# Design review: a minibinder for 2-amino-4-hydroxy-6-hydroxymethyldihydropteridine diphosphokinase

The target was 2-amino-4-hydroxy-6-hydroxymethyldihydropteridine diphosphokinase from Gammaproteobacteria.

Target sequence: MSTTVYLGLGSNIEPAKHIRSAIVALRNAFGPLDISPIYESRAVGFEGDNFLNLVVQLTTHQTLLELIDTLHSIEDQLGRRRNGPKFSARTIDIDILLYGELVCDKPITLPRPEITENAYVLKPLCDLAPDVFHPGTDLTYRELWQRYPKDKQSLWPVSLDL

Starting binder: SMTRKIRELEELRREFQAAQQALLEKFQAWEDKQFAEFLRKLEAGEESEEKVLDQYEWAMKNGLHQYLKDKDYLRRQFFDYVREILARPN

Predicted starting complex, target first:
Amino acid sequence: MSTTVYLGLGSNIEPAKHIRSAIVALRNAFGPLDISPIYESRAVGFEGDNFLNLVVQLTTHQTLLELIDTLHSIEDQLGRRRNGPKFSARTIDIDILLYGELVCDKPITLPRPEITENAYVLKPLCDLAPDVFHPGTDLTYRELWQRYPKDKQSLWPVSLDL
Amino acid sequence: SMTRKIRELEELRREFQAAQQALLEKFQAWEDKQFAEFLRKLEAGEESEEKVLDQYEWAMKNGLHQYLKDKDYLRRQFFDYVREILARPN
Repeated sequence: MSTTVYLGLGSNIEPAKHIRSAIVALRNAFGPLDISPIYESRAVGFEGDNFLNLVVQLTTHQTLLELIDTLHSIEDQLGRRRNGPKFSARTIDIDILLYGELVCDKPITLPRPEITENAYVLKPLCDLAPDVFHPGTDLTYRELWQRYPKDKQSLWPVSLDL
Repeated sequence: SMTRKIRELEELRREFQAAQQALLEKFQAWEDKQFAEFLRKLEAGEESEEKVLDQYEWAMKNGLHQYLKDKDYLRRQFFDYVREILARPN
């Protein structure tokens, strides 16, 4: 069974480099990708550097558990350095936003709560899937973006060849 | 030898604990900065108290989420190294 998946990608450590590497790894693992515009934002997390964020759409035959394992492996391999410290900062963040229309709390929460909470997730997801309904609701991503308070987060598009 | 593997695992564990402590200290320093900013905004009085509190809670939620993801990443790296050590011939 083939499932449509949306992934959120983010990086604030050499972000152009690490996003490109993640896209290559994802293409190798899953085949063709649909890729949103890329956005820069001021991070609201505990590290205050600007992030680059985007959303990727793909299809897979993997179960949710298999997908989680695959994505963690990609993050880990991209972050691993043979000549640097053994334990280093996470260079790429790859989150499962949606797994088909699945609504669950385990093994992870889906739809991912950040979709409706953070502009750097919602905007690129809306760009790819404006007329798709947020699972468990009657709102499309276009409608969710229209409702989102635009002064909550500063967000601007950037260009990057992928 | 198994003795060599054990020695390597003990050193790895110490390195892992040091990395966990460094991450915690970075997060706690950031938390202190968020609280100071929260107090500064309350004292400035340029926004309602409710709005200032919502901003602080928002920041703290996102920072905690990031900390937990970074912590899990360290844990995954630790076990990848453990597997490498154990995979070597004795």

Every structure and binding outcome here was predicted from a modelled interface, not measured.

## Leucine 12 to phenylalanine, lysine 26 to tyrosine

These substitutions in the binder's first helix were predicted to be harmful against the starting design. Leu12 had rested against target Phe87, while Lys26 had touched target Phe46 and paired with Glu47. The candidate could not be placed reliably, so added bulk and lost charge could not be told apart as causes.

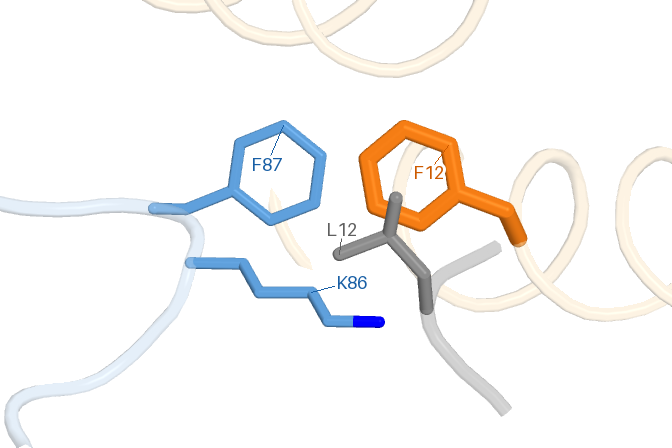
Leucine 12 to phenylalanine near target Lys86 and Phe87, with the old side chain gray, the new one orange and target residues blue. Throughout, dashed lines are the polar contacts of just the one model drawn; the description keeps to bonds found in a majority of the models.

## Lysine 69 to phenylalanine

This second-helix substitution brought a large predicted loss, and the binding position became uncertain. Binder Lys69 had formed salt bridges with target Asp93 and Asp95, despite lying near Arg90 and Arg112. A neutral ring cannot pair with those acids, which probably explained the loss.

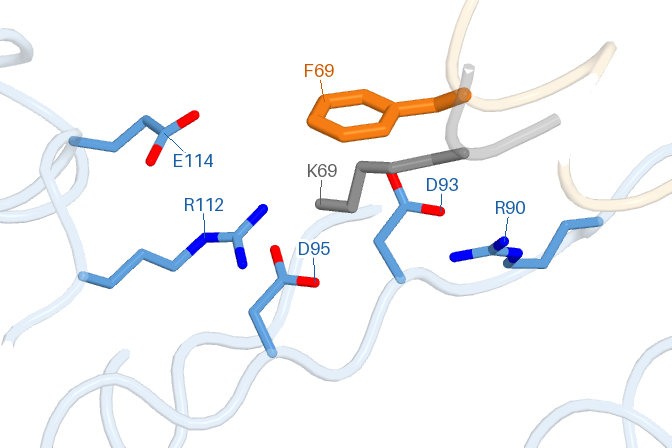
Lysine 69 to phenylalanine among target Arg90, Asp93, Asp95 and Arg112.

## Glutamine 77 to phenylalanine

The candidate came out behind in the prediction. Binder Gln77, in the second helix, had leaned on target Phe87. Phenylalanine also reached Asp76, Gly79 and Arg80, while binder Tyr73 lost touch with Asp76. The ring may have suited these largely polar surroundings poorly.

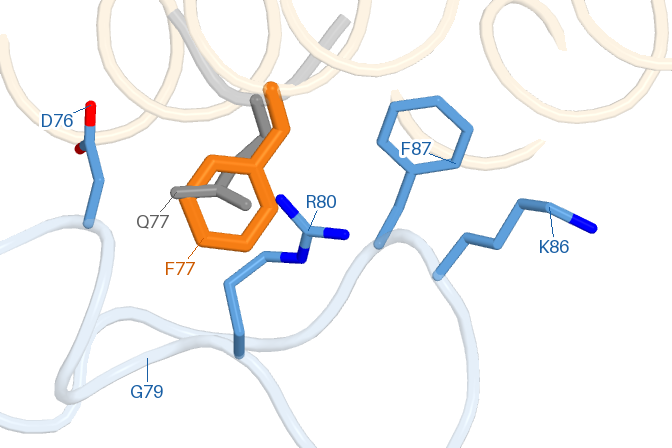
Glutamine 77 to phenylalanine beside target Asp76, Gly79, Arg80 and Phe87.

## Lysine 51 to tyrosine, glycine 63 to alanine

This second-helix pair was predicted to be harmless but no help, and was not kept. Binder position 51 only grazed target Asp151 with either side chain, and position 63 stayed marginal near target Phe46. Contacts gained and lost elsewhere may have cancelled out.

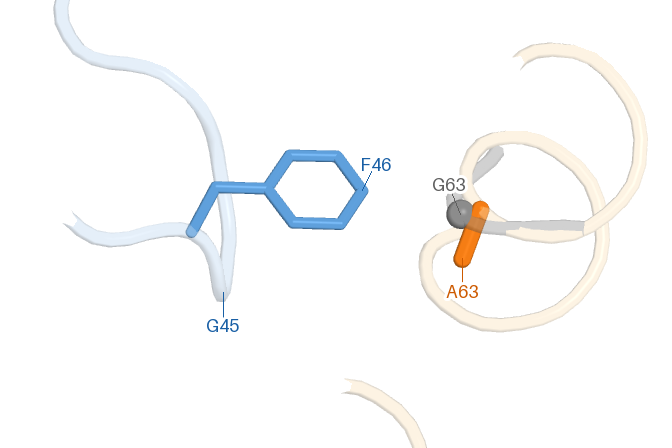
Glycine 63 to alanine near target Gly45 and Phe46.

## Phenylalanine 16 to leucine, tyrosine 81 to phenylalanine

The modelled interface deteriorated. Binder Leu16, in the first helix, still met target Phe87. In the second helix, Phe81 touched only target Lys86, giving up the tyrosine's hydrogen bond to that residue's backbone and its contacts with Arg80 and Phe87. Either substitution could have contributed.

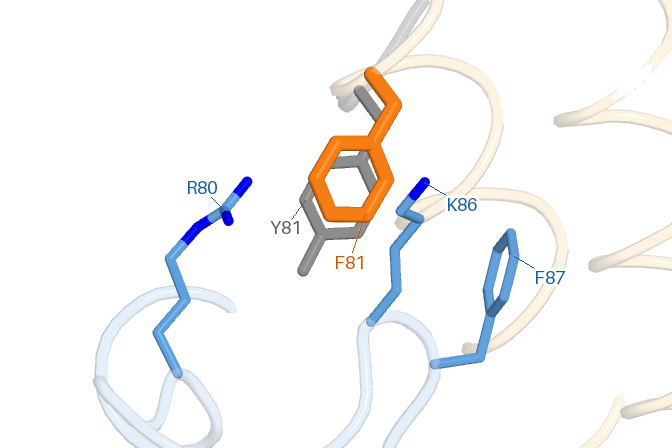
Tyrosine 81 to phenylalanine beside target Arg80, Lys86 and Phe87.

## Phenylalanine 16 to leucine, lysine 51 to leucine

Together these gave a predicted loss, despite new hydrogen bonds elsewhere. Binder Leu51 remained at the fringe of target Asp151, and Leu16 still touched target Phe87. Leu16 had now appeared in both this loss and the last, suggesting, without isolating it, that a ring served better there.

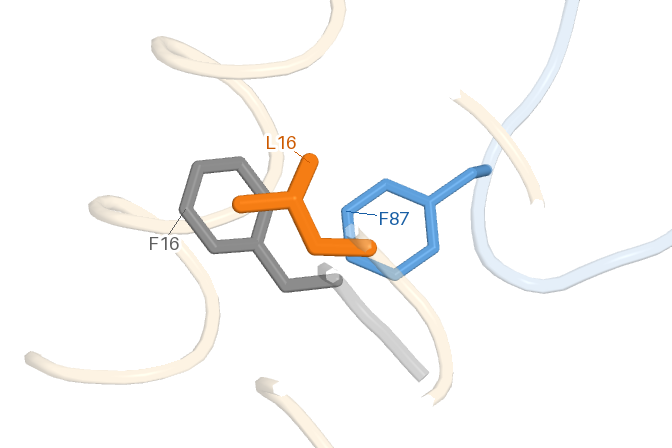
Phenylalanine 16 to leucine against target Phe87.

## Phenylalanine 27 to isoleucine, arginine 76 to lysine, glutamate 84 to glutamine

The candidate fell behind in the prediction. Binder Ile27 preserved the first helix's contact with target Phe46. Binder Lys76 still paired with target Asp76 but lost the arginine's reach to His72 and Glu75, and neutral Gln84 gave up the salt bridge to target Arg80. Weaker charge pairing was a plausible cause.

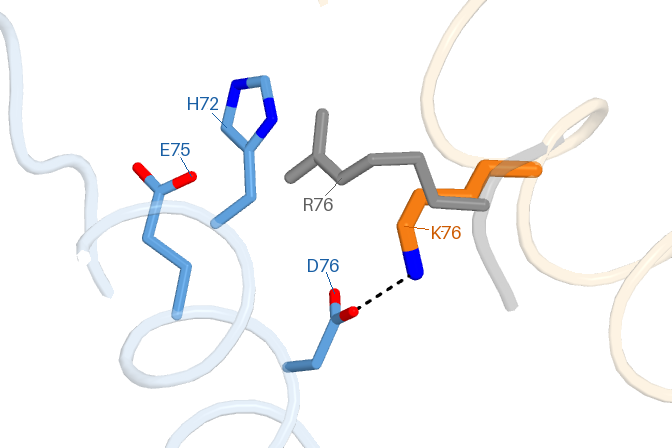
Arginine 76 to lysine facing target His72, Glu75 and Asp76.

## Glutamine 66 to aspartate

This second-helix substitution was predicted to be helpful, and the candidate became the running best. Binder Gln66 had lain against target Phe46 and hydrogen-bonded to its backbone. Aspartate instead formed a salt bridge with target Arg90, which apparently outweighed the first helix's reduced contact with Phe46.

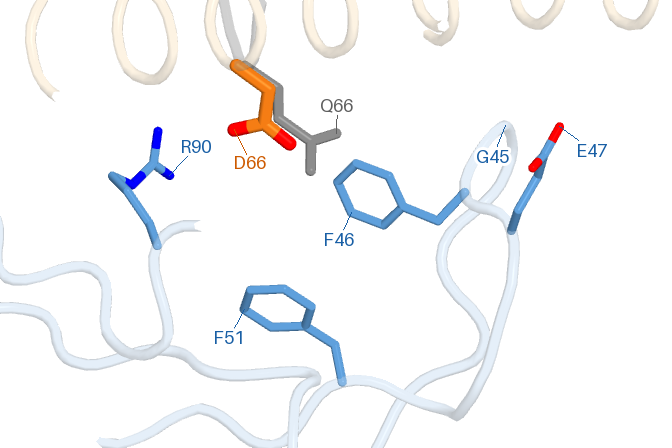
Glutamine 66 to aspartate near target Phe46 and Arg90.

## Phenylalanine 16 to asparagine, tryptophan 58 to methionine, asparagine 62 to tyrosine

Against the new running best, the modelled interface deteriorated. Binder Trp58 and Asn62, in the second helix, had both hydrogen-bonded to target Asn118. Met58 merely brushed target Lys152, and Tyr62 lay against Val44 instead. Binder Asn16 still met target Phe87, but without a ring. Both polar and hydrophobic fit may have suffered.

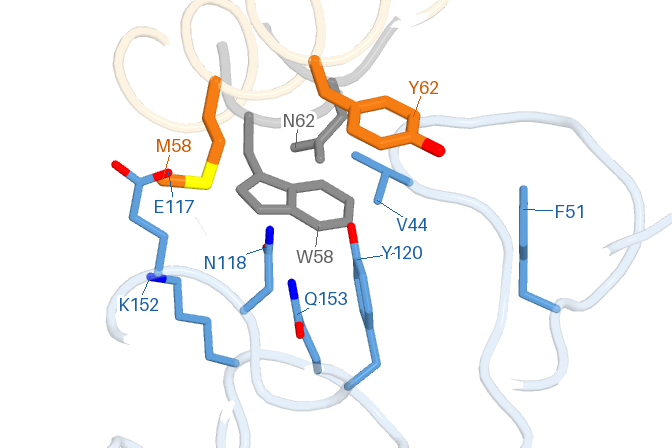
Tryptophan 58 to methionine and asparagine 62 to tyrosine near target Val44, Asn118 and Lys152.

## Histidine 65 to arginine, glutamine 77 to arginine

The pair brought a predicted gain and joined Asp66 in the running best. Binder Arg65 replaced hydrogen bonds to target Arg112 and Glu114 with salt bridges to Glu114 and Glu117. Binder Arg77 retained contact with target Phe87 and hydrogen-bonded to the backbone of Asp76, Gly79 and Lys86, which phenylalanine's ring could not do. Neither arginine could be credited alone.

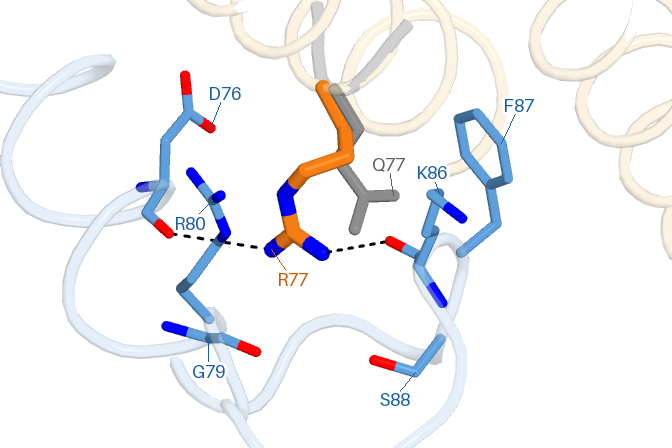
Glutamine 77 to arginine among target Asp76, Gly79, Lys86 and Phe87.

## Phenylalanine 27 to leucine, tyrosine 81 to glutamine

These substitutions were predicted to be very harmful. Binder Leu27 no longer held target Phe46. Gln81 hydrogen-bonded to the backbone of target Lys86 but lost the tyrosine's packing there and its hold on Arg80. Binder Arg77 also shed backbone bonds, so removing the rings may have loosened neighboring contacts.

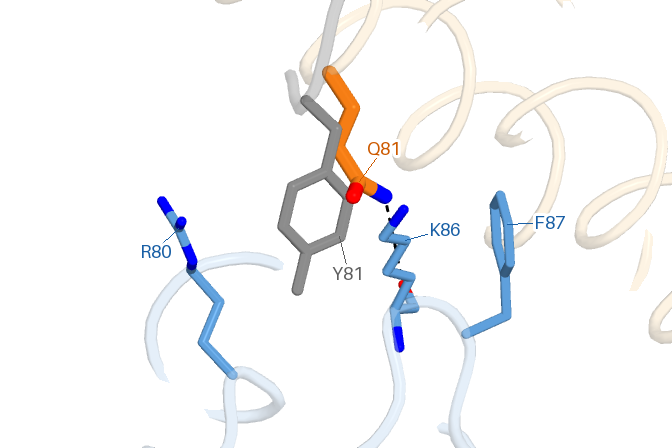
Tyrosine 81 to glutamine beside target Arg80, Lys86 and Phe87.

## Tryptophan 58 to tyrosine, arginine 65 to methionine, arginine 76 to lysine

The candidate came out far behind in the prediction. Binder Tyr58 kept most of the tryptophan's contacts, including the bond to target Asn118. Met65, however, could not form salt bridges with target Glu114 and Glu117, and binder Lys76 paired with neither Glu75 nor Asp76. Losing both acidic anchors was the likeliest explanation.

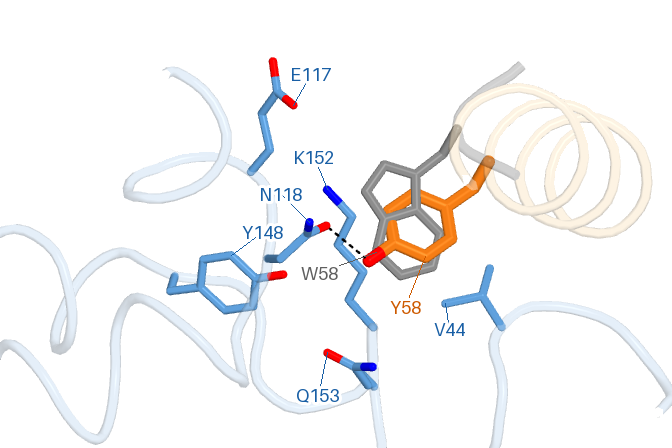
Tryptophan 58 to tyrosine near target Val44, Asn118 and Lys152.

## Phenylalanine 16 to tyrosine, tryptophan 58 to phenylalanine, aspartate 80 to asparagine

The modelled interface improved, and all three substitutions entered the running best. Binder Tyr16 kept a ring against target Phe87, while Phe58 retained target Lys152 and Gln153 but released Val44 and Asn118. Binder Asn80 replaced an acid close to target Asp76 with a hydrogen bond, and binder Arg77 gained a salt bridge there. Relief of repulsion was plausible, though not tested alone.

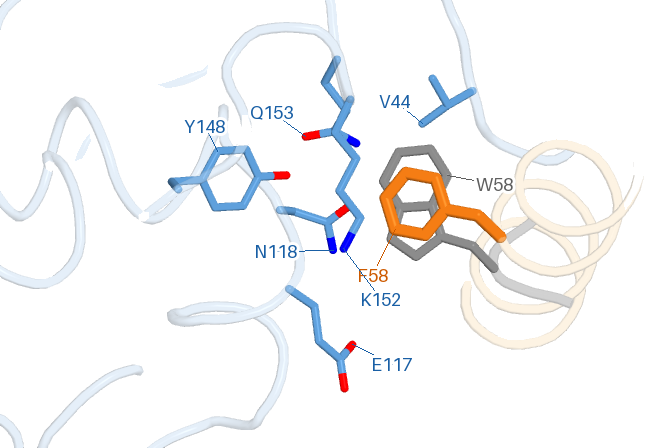
Tryptophan 58 to phenylalanine near target Val44, Asn118, Lys152 and Gln153.

## Leucine 23 to methionine, lysine 61 to asparagine

A large predicted loss followed. Binder position 23, in the first helix, had no lasting target contact before or after. In the second helix, Asn61 gave up the lysine's salt bridge to target Glu117. The binder also shifted, and its Asn80 lost the bond to target Asp76, suggesting that Lys61 had helped position it.

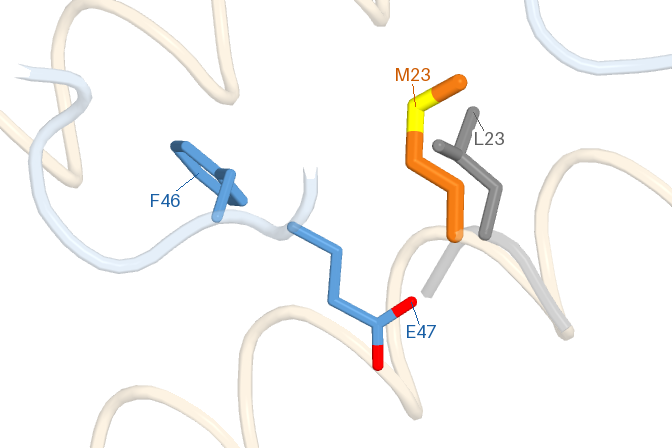
Leucine 23 to methionine near target Phe46 and Glu47.

## Leucine 23 to isoleucine, arginine 65 to glutamate

This pair was predicted to be harmful. Binder Ile23 only skimmed target Phe46. Glu65 put a negative charge beside target Glu114 and Glu117, where arginine had formed salt bridges, and the repulsion probably outweighed contacts gained elsewhere.

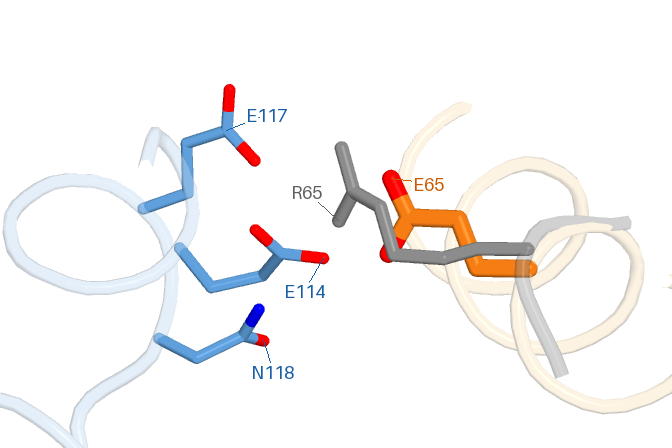
Arginine 65 to glutamate facing target Glu114 and Glu117.

## Lysine 61 to glutamate, phenylalanine 78 to histidine

The modelled interface deteriorated sharply, leaving no trustworthy placement. Binder Lys61 had paired with target Glu117, and Phe78 had rested on target Phe87. Reversing the charge or making the ring more polar could each have been responsible.

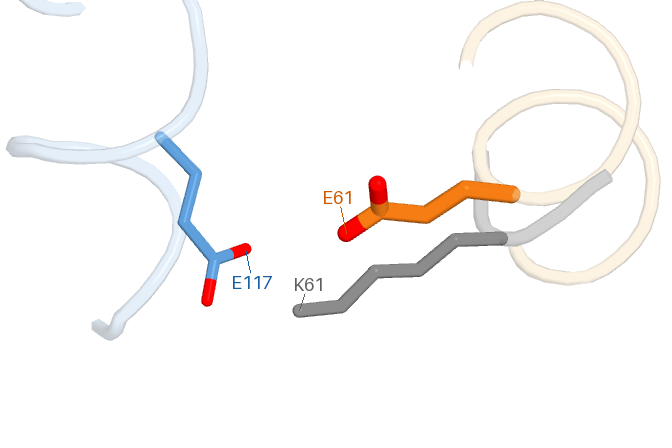
Lysine 61 to glutamate near target Glu117.

## What the predictions favored

The best design carried Tyr16, Phe58, Arg65, Asp66, Arg77 and Asn80. It came out far ahead of the start in the prediction, with a confidently modelled interface.

Final binder: SMTRKIRELEELRREYQAAQQALLEKFQAWEDKQFAEFLRKLEAGEESEEKVLDQYEFAMKNGLRDYLKDKDYLRRRFFNYVREILARPN

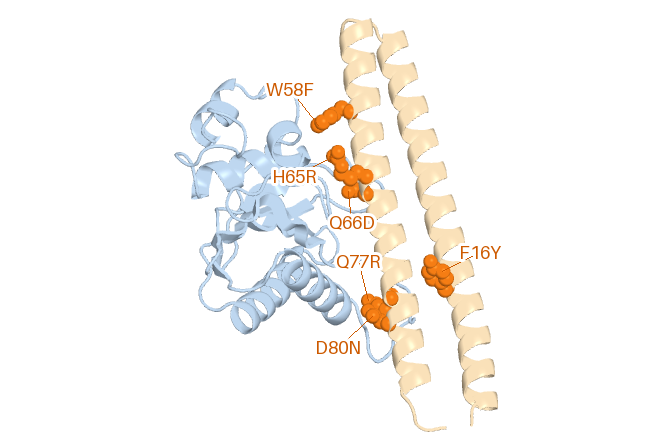
The final complex, with the target pale blue, the binder pale orange and side chains that differed from the start as orange spheres.

The predictions favored positive side chains facing the target's acids: binder Lys69 at Asp93 and Asp95, Lys61 at Glu117, Arg65 at Glu114 and Glu117, and Arg76 at Glu75. Around target Asp76, they favored binder Arg77 and neutral Asn80. Binder Asp70 and Glu84 answered target Arg90 and Arg80, respectively. Asp66 brought a predicted gain alone, although its own bridge to Arg90 did not persist in the final model.

Target Phe87 was cradled by binder Leu12, Tyr16, Ala19, Leu74 and Phe78, and target Phe46 by binder Lys26 and Trp30. Rings were favored at binder positions 16, 58 and 81, with tyrosine at 81, though these preferences came from combined substitutions.

The predictions argued against removing or reversing the positive charges at binder positions 61, 65 and 69, shortening Arg76 to lysine, or placing phenylalanine at 77. Only the substitutions at 66 and 69 and that phenylalanine were tested alone, making them the clearest evidence that this target favored matched charges over extra hydrophobic bulk.